Mutating a Minibinder Against a Bacilli Transcriptional Regulator

The target is a transcriptional regulator from Bacilli, or possibly one domain of it.

Target sequence: MTKAMVYKLLEEFNGTLALKDAKKVGISPVTIKRMVDRGELDREYPGFFTLPGQFPDELFMAQKKYERGIISHITALDLYDLTDMIPRQIDLTVPYGYHVSDKGLKEFAVELHYTKTEWYELGKVETNSRYGNPVVAYDPERTLCDIWNPWYNVEDEIKVKAIKNYMVSDRKNLRKLNEYRRILPTDKTMRSYIMALN

The binder is a helical miniprotein of 86 residues.

Starting sequence: MGAGEEARVNAKANVLTREGRYLAHLLMKQQERKARGRGDPALEAEIARKFEAVLAKLRALPDTPNVRRLIYYHENFLAQYKAASQ

The predicted pose of the binder on its target:
Amino acid sequence: MTKAMVYKLLEEFNGTLALKDAKKVGISPVTIKRMVDRGELDREYPGFFTLPGQFPDELFMAQKKYERGIISHITALDLYDLTDMIPRQIDLTVPYGYHVSDKGLKEFAVELHYTKTEWYELGKVETNSRYGNPVVAYDPERTLCDIWNPWYNVEDEIKVKAIKNYMVSDRKNLRKLNEYRRILPTDKTMRSYIMALN
Amino acid sequence: MGAGEEARVNAKANVLTREGRYLAHLLMKQQERKARGRGDPALEAEIARKFEAVLAKLRALPDTPNVRRLIYYHENFLAQYKAASQ
């Protein structure tokens, strides 16, 4: 039954349904519209639906909208608990030449960051949003290199707290971090913090 | 209720919900930190009290379909949070 498939997808995605995913399994947009009209689904964002009474998974939605966008910068720091900052927008990194309309960016509160094509794949990993949905992010090592990139002019307090929290974490990988910081335009002073905190 | 008054009530509910989402985010971070042995029970309790205060303010608003929906959002989050914390 078509409604049964809708509820199965909602269960699979922890209460947030992308229209794209419904279409992949043959569910008609008309069926979804009827469910919204009947109050069986909420539509807070274009192309996304939730069970009534649920907060949507904003990272999952933003990345479904901008599929080449990799969760990065402050958003990734927050995801890995490497900052006390709460992101004001969703930071996605895309390769140079990627273009989107400003309207979509505002609707999903997305901030785009651009990277060279040769660096785009470096540190790309599959992980989960806080709601448990699959998302693609830069790993902690690439994320640290990005926030320690002088171009972005990130405050020292943020950079220092992030690397301190990283160095005491069980997930640190110093071989990877040192490899990435040599490839990416990372502030050279990061090395001194790595040596001091190791 | 008139359409103008309903719009004003819904705007107040939306402002409260922005605060509720922020507090929910903080509670989720506390849950993650607690799972790693880095819990802060006093801070968690303070954030939870603030979240419940937002819910109380939503419940005090005039009844509109939007207010009902937003109350349900906050109630569901709190229930899921308490279940996961046990």

The site on the target is made mostly of loops. One side has F55 and P56, with the acidic D42, E44 and E58 nearby. The other has the acidic D78, D81 and D84, along with I86, R130 and Y131.

None of these binders has been made or assayed, so every structure and binding effect here is a prediction. Each mutant is compared with the template, meaning the best design so far, which at first is the starting sequence.

What happens when Y22D replaces an aromatic ring in the binder's first helix with a short acid?

Result: The predicted effect is strongly positive, and this mutant becomes the template. The tyrosine rests against target I86, while the aspartate keeps that contact and adds a salt bridge to target R88. Elsewhere, binder R18 and R69 pair with target E58 and E44 respectively, and binder K29 meets target R130. The gain may come from better charge pairing across the interface.

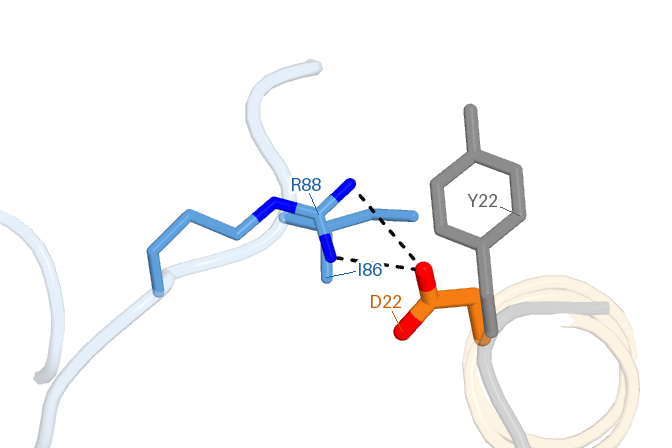
Y22D is shown with target I86 and R88, with the old side chain in gray, the new one in orange and target residues in blue. Dashes in these pictures mark polar contacts in a single prediction; the description keeps to bonds found in a majority of the models.

How does the binder fare with L26F, one turn along the same helix?

Result: Computed binding goes down, and the leucine stays. Both side chains lie against target I86, so the contacts alone do not explain the loss. The larger, stiffer ring may be harder to accommodate.

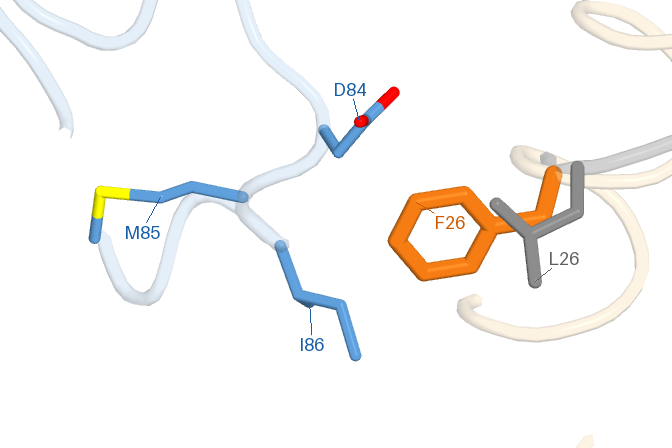
L26F is shown with target D84, M85 and I86.

What does H25W do, trading one ring for another in the first helix?

Result: It is predicted to be very damaging. The histidine hydrogen-bonds to target D78 and touches I86, whereas the mutant cannot be placed reliably on the target. Tryptophan may be too bulky for this polar spot, and the template keeps H25.

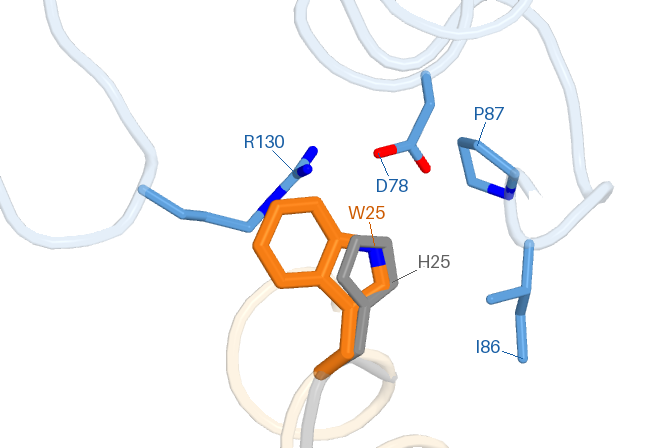
H25W is overlaid on the template's pose, with target D78, I86, P87 and R130.

And if F77D puts an acid in place of a ring in the binder's third helix?

Result: The calculation strongly disfavors it. The phenylalanine sits against target F55, and with aspartate no dependable bound arrangement emerges. A likely reason is that an aromatic contact gives way to a charge, which is costly to shield from water beside a nonpolar ring.

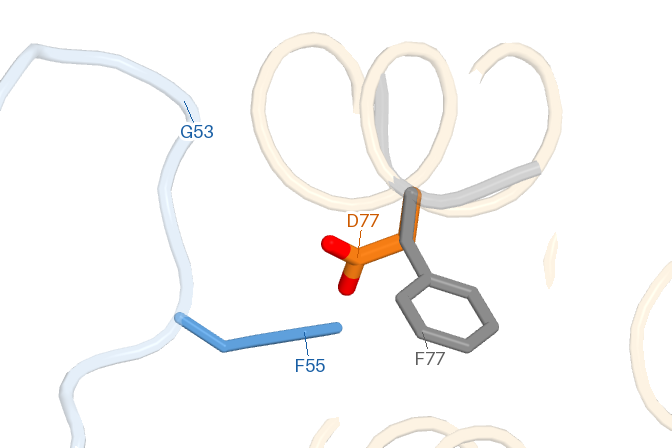
F77D is overlaid on the template's pose, with target G53 and F55.

What follows from R36D, a charge reversal late in the first helix?

Result: It is predicted to be harmless, with no real gain, so the template stays. The arginine forms a salt bridge with target D81, while the aspartate makes no lasting contact. In the mutant, binder R38 pairs with D81 instead, which may make up for the loss.

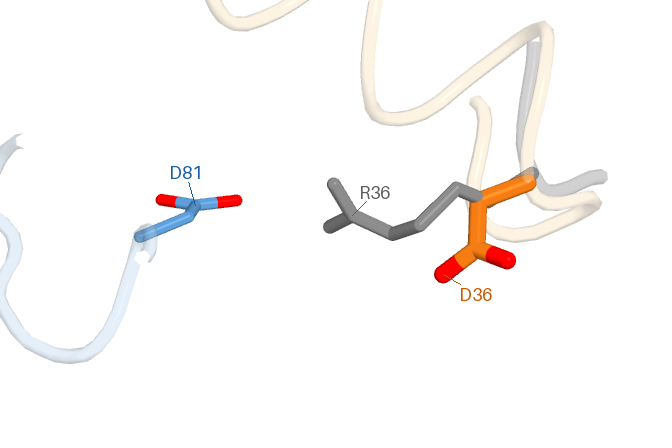
R36D is shown with target D81.

What about A60S, which adds a hydroxyl in the binder's second helix?

Result: Computed binding is essentially unchanged, and the alanine is kept. Neither residue is in steady contact with the target, which probably explains why this small change matters so little.

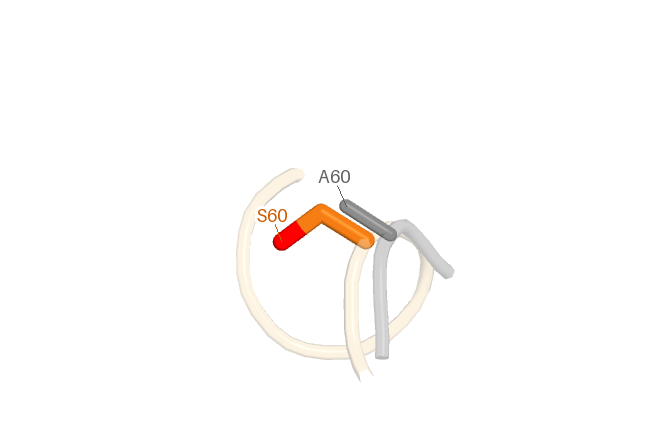
A60S is shown with no target residue near enough to draw.

How does K29E, a charge reversal in the first helix, turn out?

Result: The predicted effect is strongly negative. The lysine forms salt bridges with target D78 and D81 and hydrogen-bonds to the backbone of T83, although it also lies against the positive R130. The glutamate mutant has no trustworthy placement. Repulsion from the target's aspartates plausibly outweighs any attraction to its arginine.

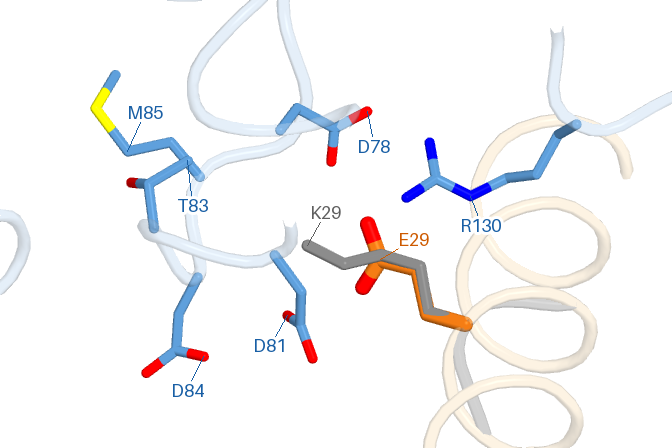
K29E is overlaid on the template's pose, with target D78, D81, T83, D84, M85 and R130.

Suppose M28A shortens the neighboring side chain to a methyl group: what then?

Result: It is predicted to be very harmful. The methionine lies across target R130 and Y131, but alanine reaches only R130. Farther away, binder R21 loses contact with target P56, and binder Y73 with target P52. The long side chain may therefore help seat the whole binder.

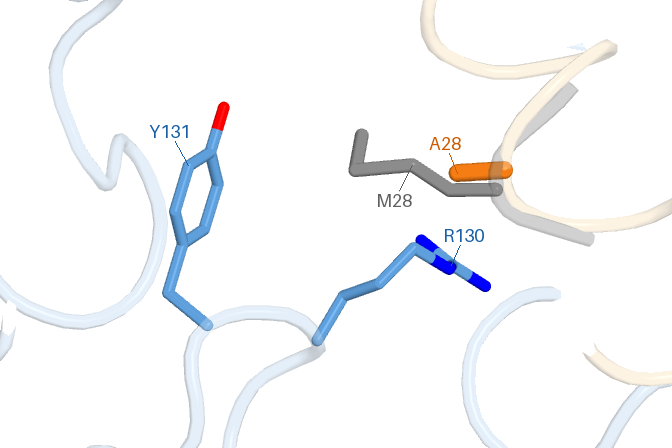
M28A is shown with target R130 and Y131.

What comes of R69Q, which puts a neutral amide in the third helix?

Result: Computed binding goes down sharply. The arginine's salt bridge to target E44 gives way to a hydrogen bond from glutamine to target D42, and the contacts of binder R21 with target P56 and binder Y73 with target P52 again disappear. A neutral hydrogen bond seems a poor substitute for positive charge beside these acids.

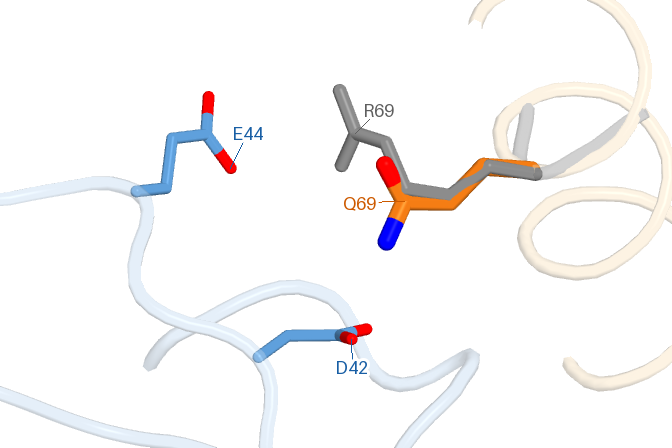
R69Q is shown with target D42 and E44.

Where does R21M lead, swapping a charge in the first helix for a nonpolar chain?

Result: It is predicted to be helpful, and the template now carries R21M along with Y22D. Methionine gives up the arginine's salt bridge to target E58 but still rests against F55, P56 and E58. Binder F51 also comes into contact with target F55. Nonpolar packing appears to matter more than charge here, perhaps because binder R18 already offers E58 a partner.

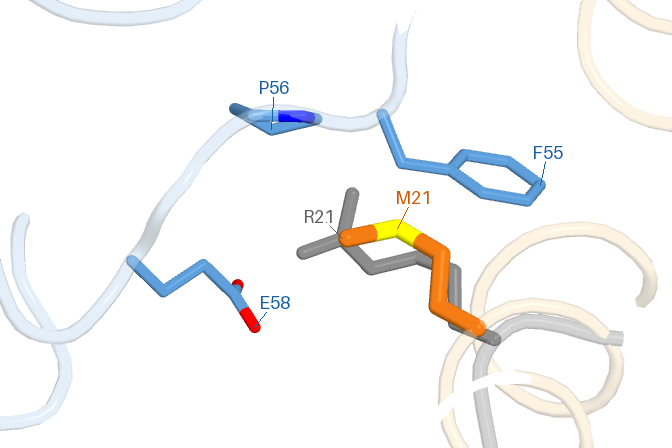
R21M is shown with target F55, P56 and E58.

What is the effect of M28W, which brings a large aromatic group to the first helix?

Result: It is heavily disfavored by the calculation. Where methionine contacts target R130 and Y131, tryptophan only grazes R130. Taken with the alanine mutant, this suggests that the position needs both reach and flexibility to follow the target's surface.

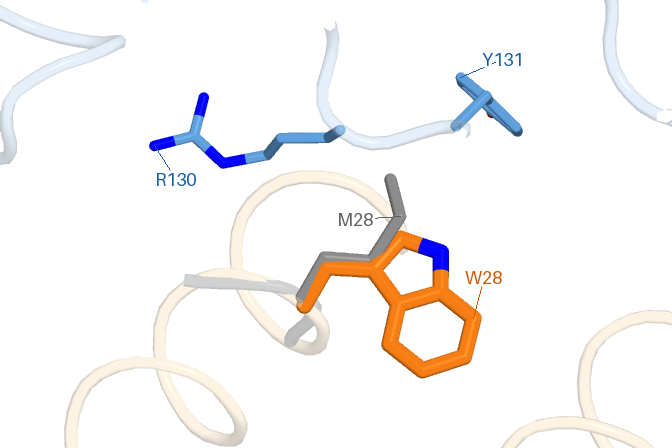
M28W is shown with target R130 and Y131.

How does R69H, in the third helix, compare with the template?

Result: The predicted effect is negative. In this template the arginine forms salt bridges with target D42 and E44. Histidine touches D42 and hydrogen-bonds to it, but the salt bridges are gone. It is shorter and mostly uncharged at neutral pH, so, like glutamine, it probably lacks the charge this patch prefers.

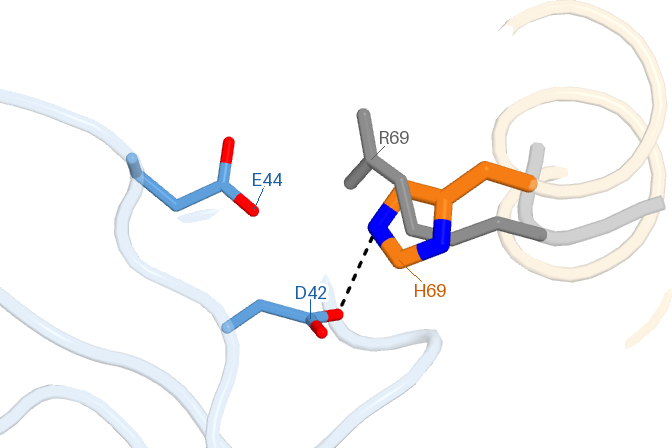
R69H is shown with target D42 and E44.

What if L26E turns a nonpolar residue of the first helix into an acid?

Result: It is predicted to be tolerated, and the template is unchanged. Glutamate leans on target I86 as leucine does, presumably through the carbon part of its side chain. Binder D22 and H25 lose their packing against target I86 and D78 respectively, at no evident cost.

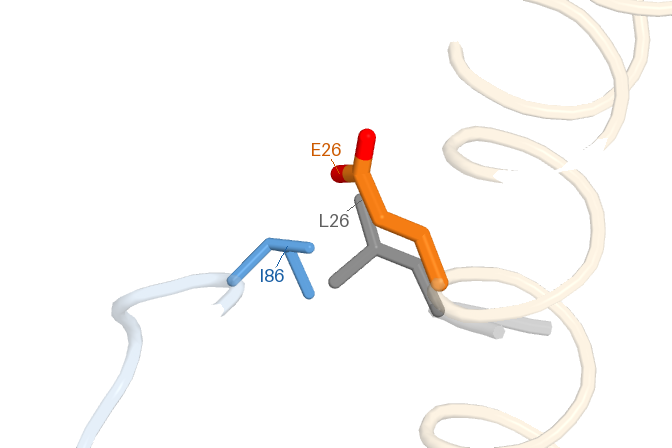
L26E is shown with target I86.

What does H25W do now that the template contains R21M?

Result: Once more it is predicted to be very damaging. This time the mutant can be placed, and tryptophan keeps the hydrogen bond to target D78 and reaches L79. However, the histidine's hydrogen bond to target R130 is lost, and binder M28, K29 and E32 all stop packing against that arginine. The larger ring seems to gain its contact at its neighbors' expense.

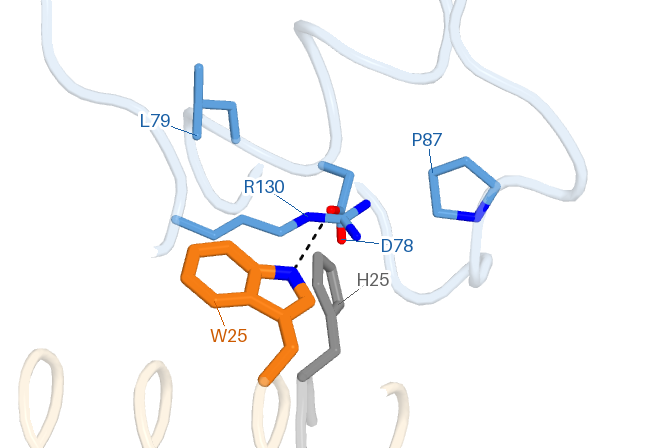
H25W is shown with target D78, L79, P87 and R130.

How does the binder respond to F51K, which puts a positive charge in its second helix?

Result: Computed binding goes down steeply. The phenylalanine presses against target F55, which lysine hardly reaches. Binder A24 also loses target F55, and binder M21 loses P56 and E58. The ring at position 51 probably supports a nonpolar cluster that a charged side chain unsettles.

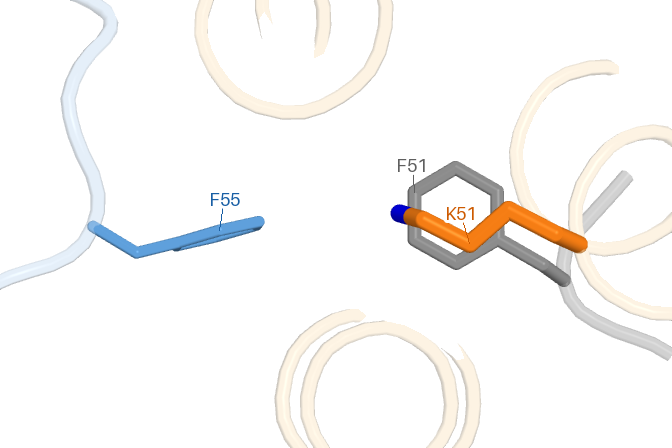
F51K is shown with target F55.

And Y73K, which puts a positive charge in the third helix?

Result: It is predicted to be advantageous, and it joins Y22D and R21M in the template. The tyrosine hydrogen-bonds to target D42, E44 and T50. Lysine forms salt bridges with D42 and E44, keeps the bond to T50 and adds one to the backbone of Q54. It loses touch with target P52 but still runs along G53, Q54 and F55. The likely benefit is a charged tip among acids, with most of the packing preserved.

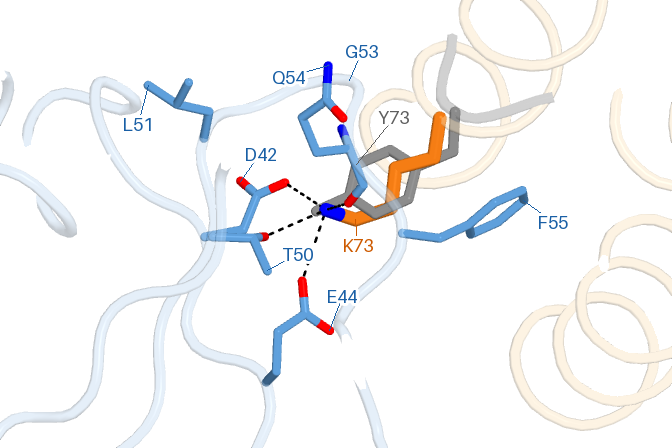
Y73K is shown with target D42, E44, T50, L51, G53, Q54 and F55.

What happens with L26V, a smaller branched residue in the first helix?

Result: The predicted effect is neutral, and the leucine remains. Valine contacts target I86, as does every residue tried here. The position seems permissive, since only the bulky phenylalanine fares worse.

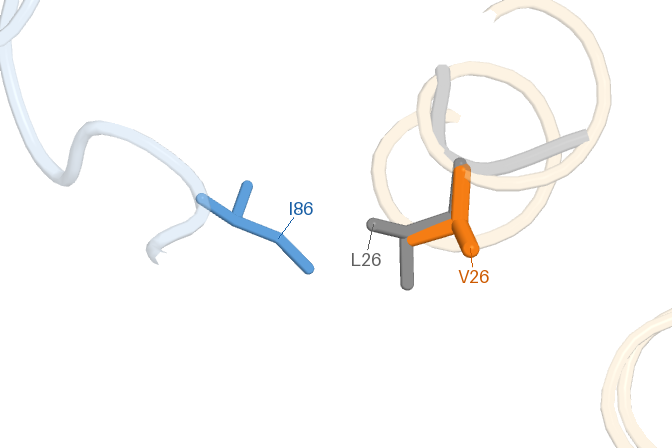
L26V is shown with target I86.

The best design overall carries R21M, Y22D and Y73K. Its predicted binding is far better than that of the starting design, and its interface is modelled with confidence.

Final sequence: MGAGEEARVNAKANVLTREGMDLAHLLMKQQERKARGRGDPALEAEIARKFEAVLAKLRALPDTPNVRRLIYKHENFLAQYKAASQ

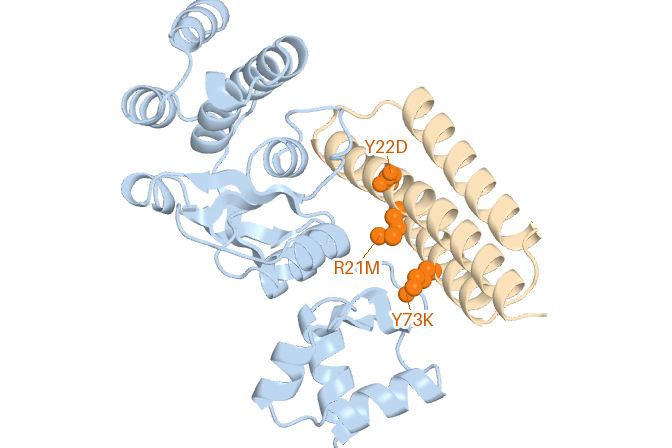
The final complex is shown with the target in pale blue, the binder in pale orange and the side chains changed by R21M, Y22D and Y73K as orange spheres.

What, then, does this target want from a binder? Around target F55, the predictions favor nonpolar side chains: methionine at binder position 21 and phenylalanine at 51 and 77. Facing the target's acids, they favor long, positive side chains, with K29 toward target D78 and D81, and R69 and K73 toward target D42 and E44. Near target R130 they favor the compact, polar H25 and the flexible M28. At binder position 22 they prefer aspartate to tyrosine, although its salt bridge to target R88 does not appear in the final model.

Binder positions 26, 36 and 60 leave some freedom. The predictions argue against tryptophan at 25 or 28, alanine at 28, phenylalanine at 26, an acid at 29, loss of the charge at 69, and charged replacements for the rings at 51 and 77.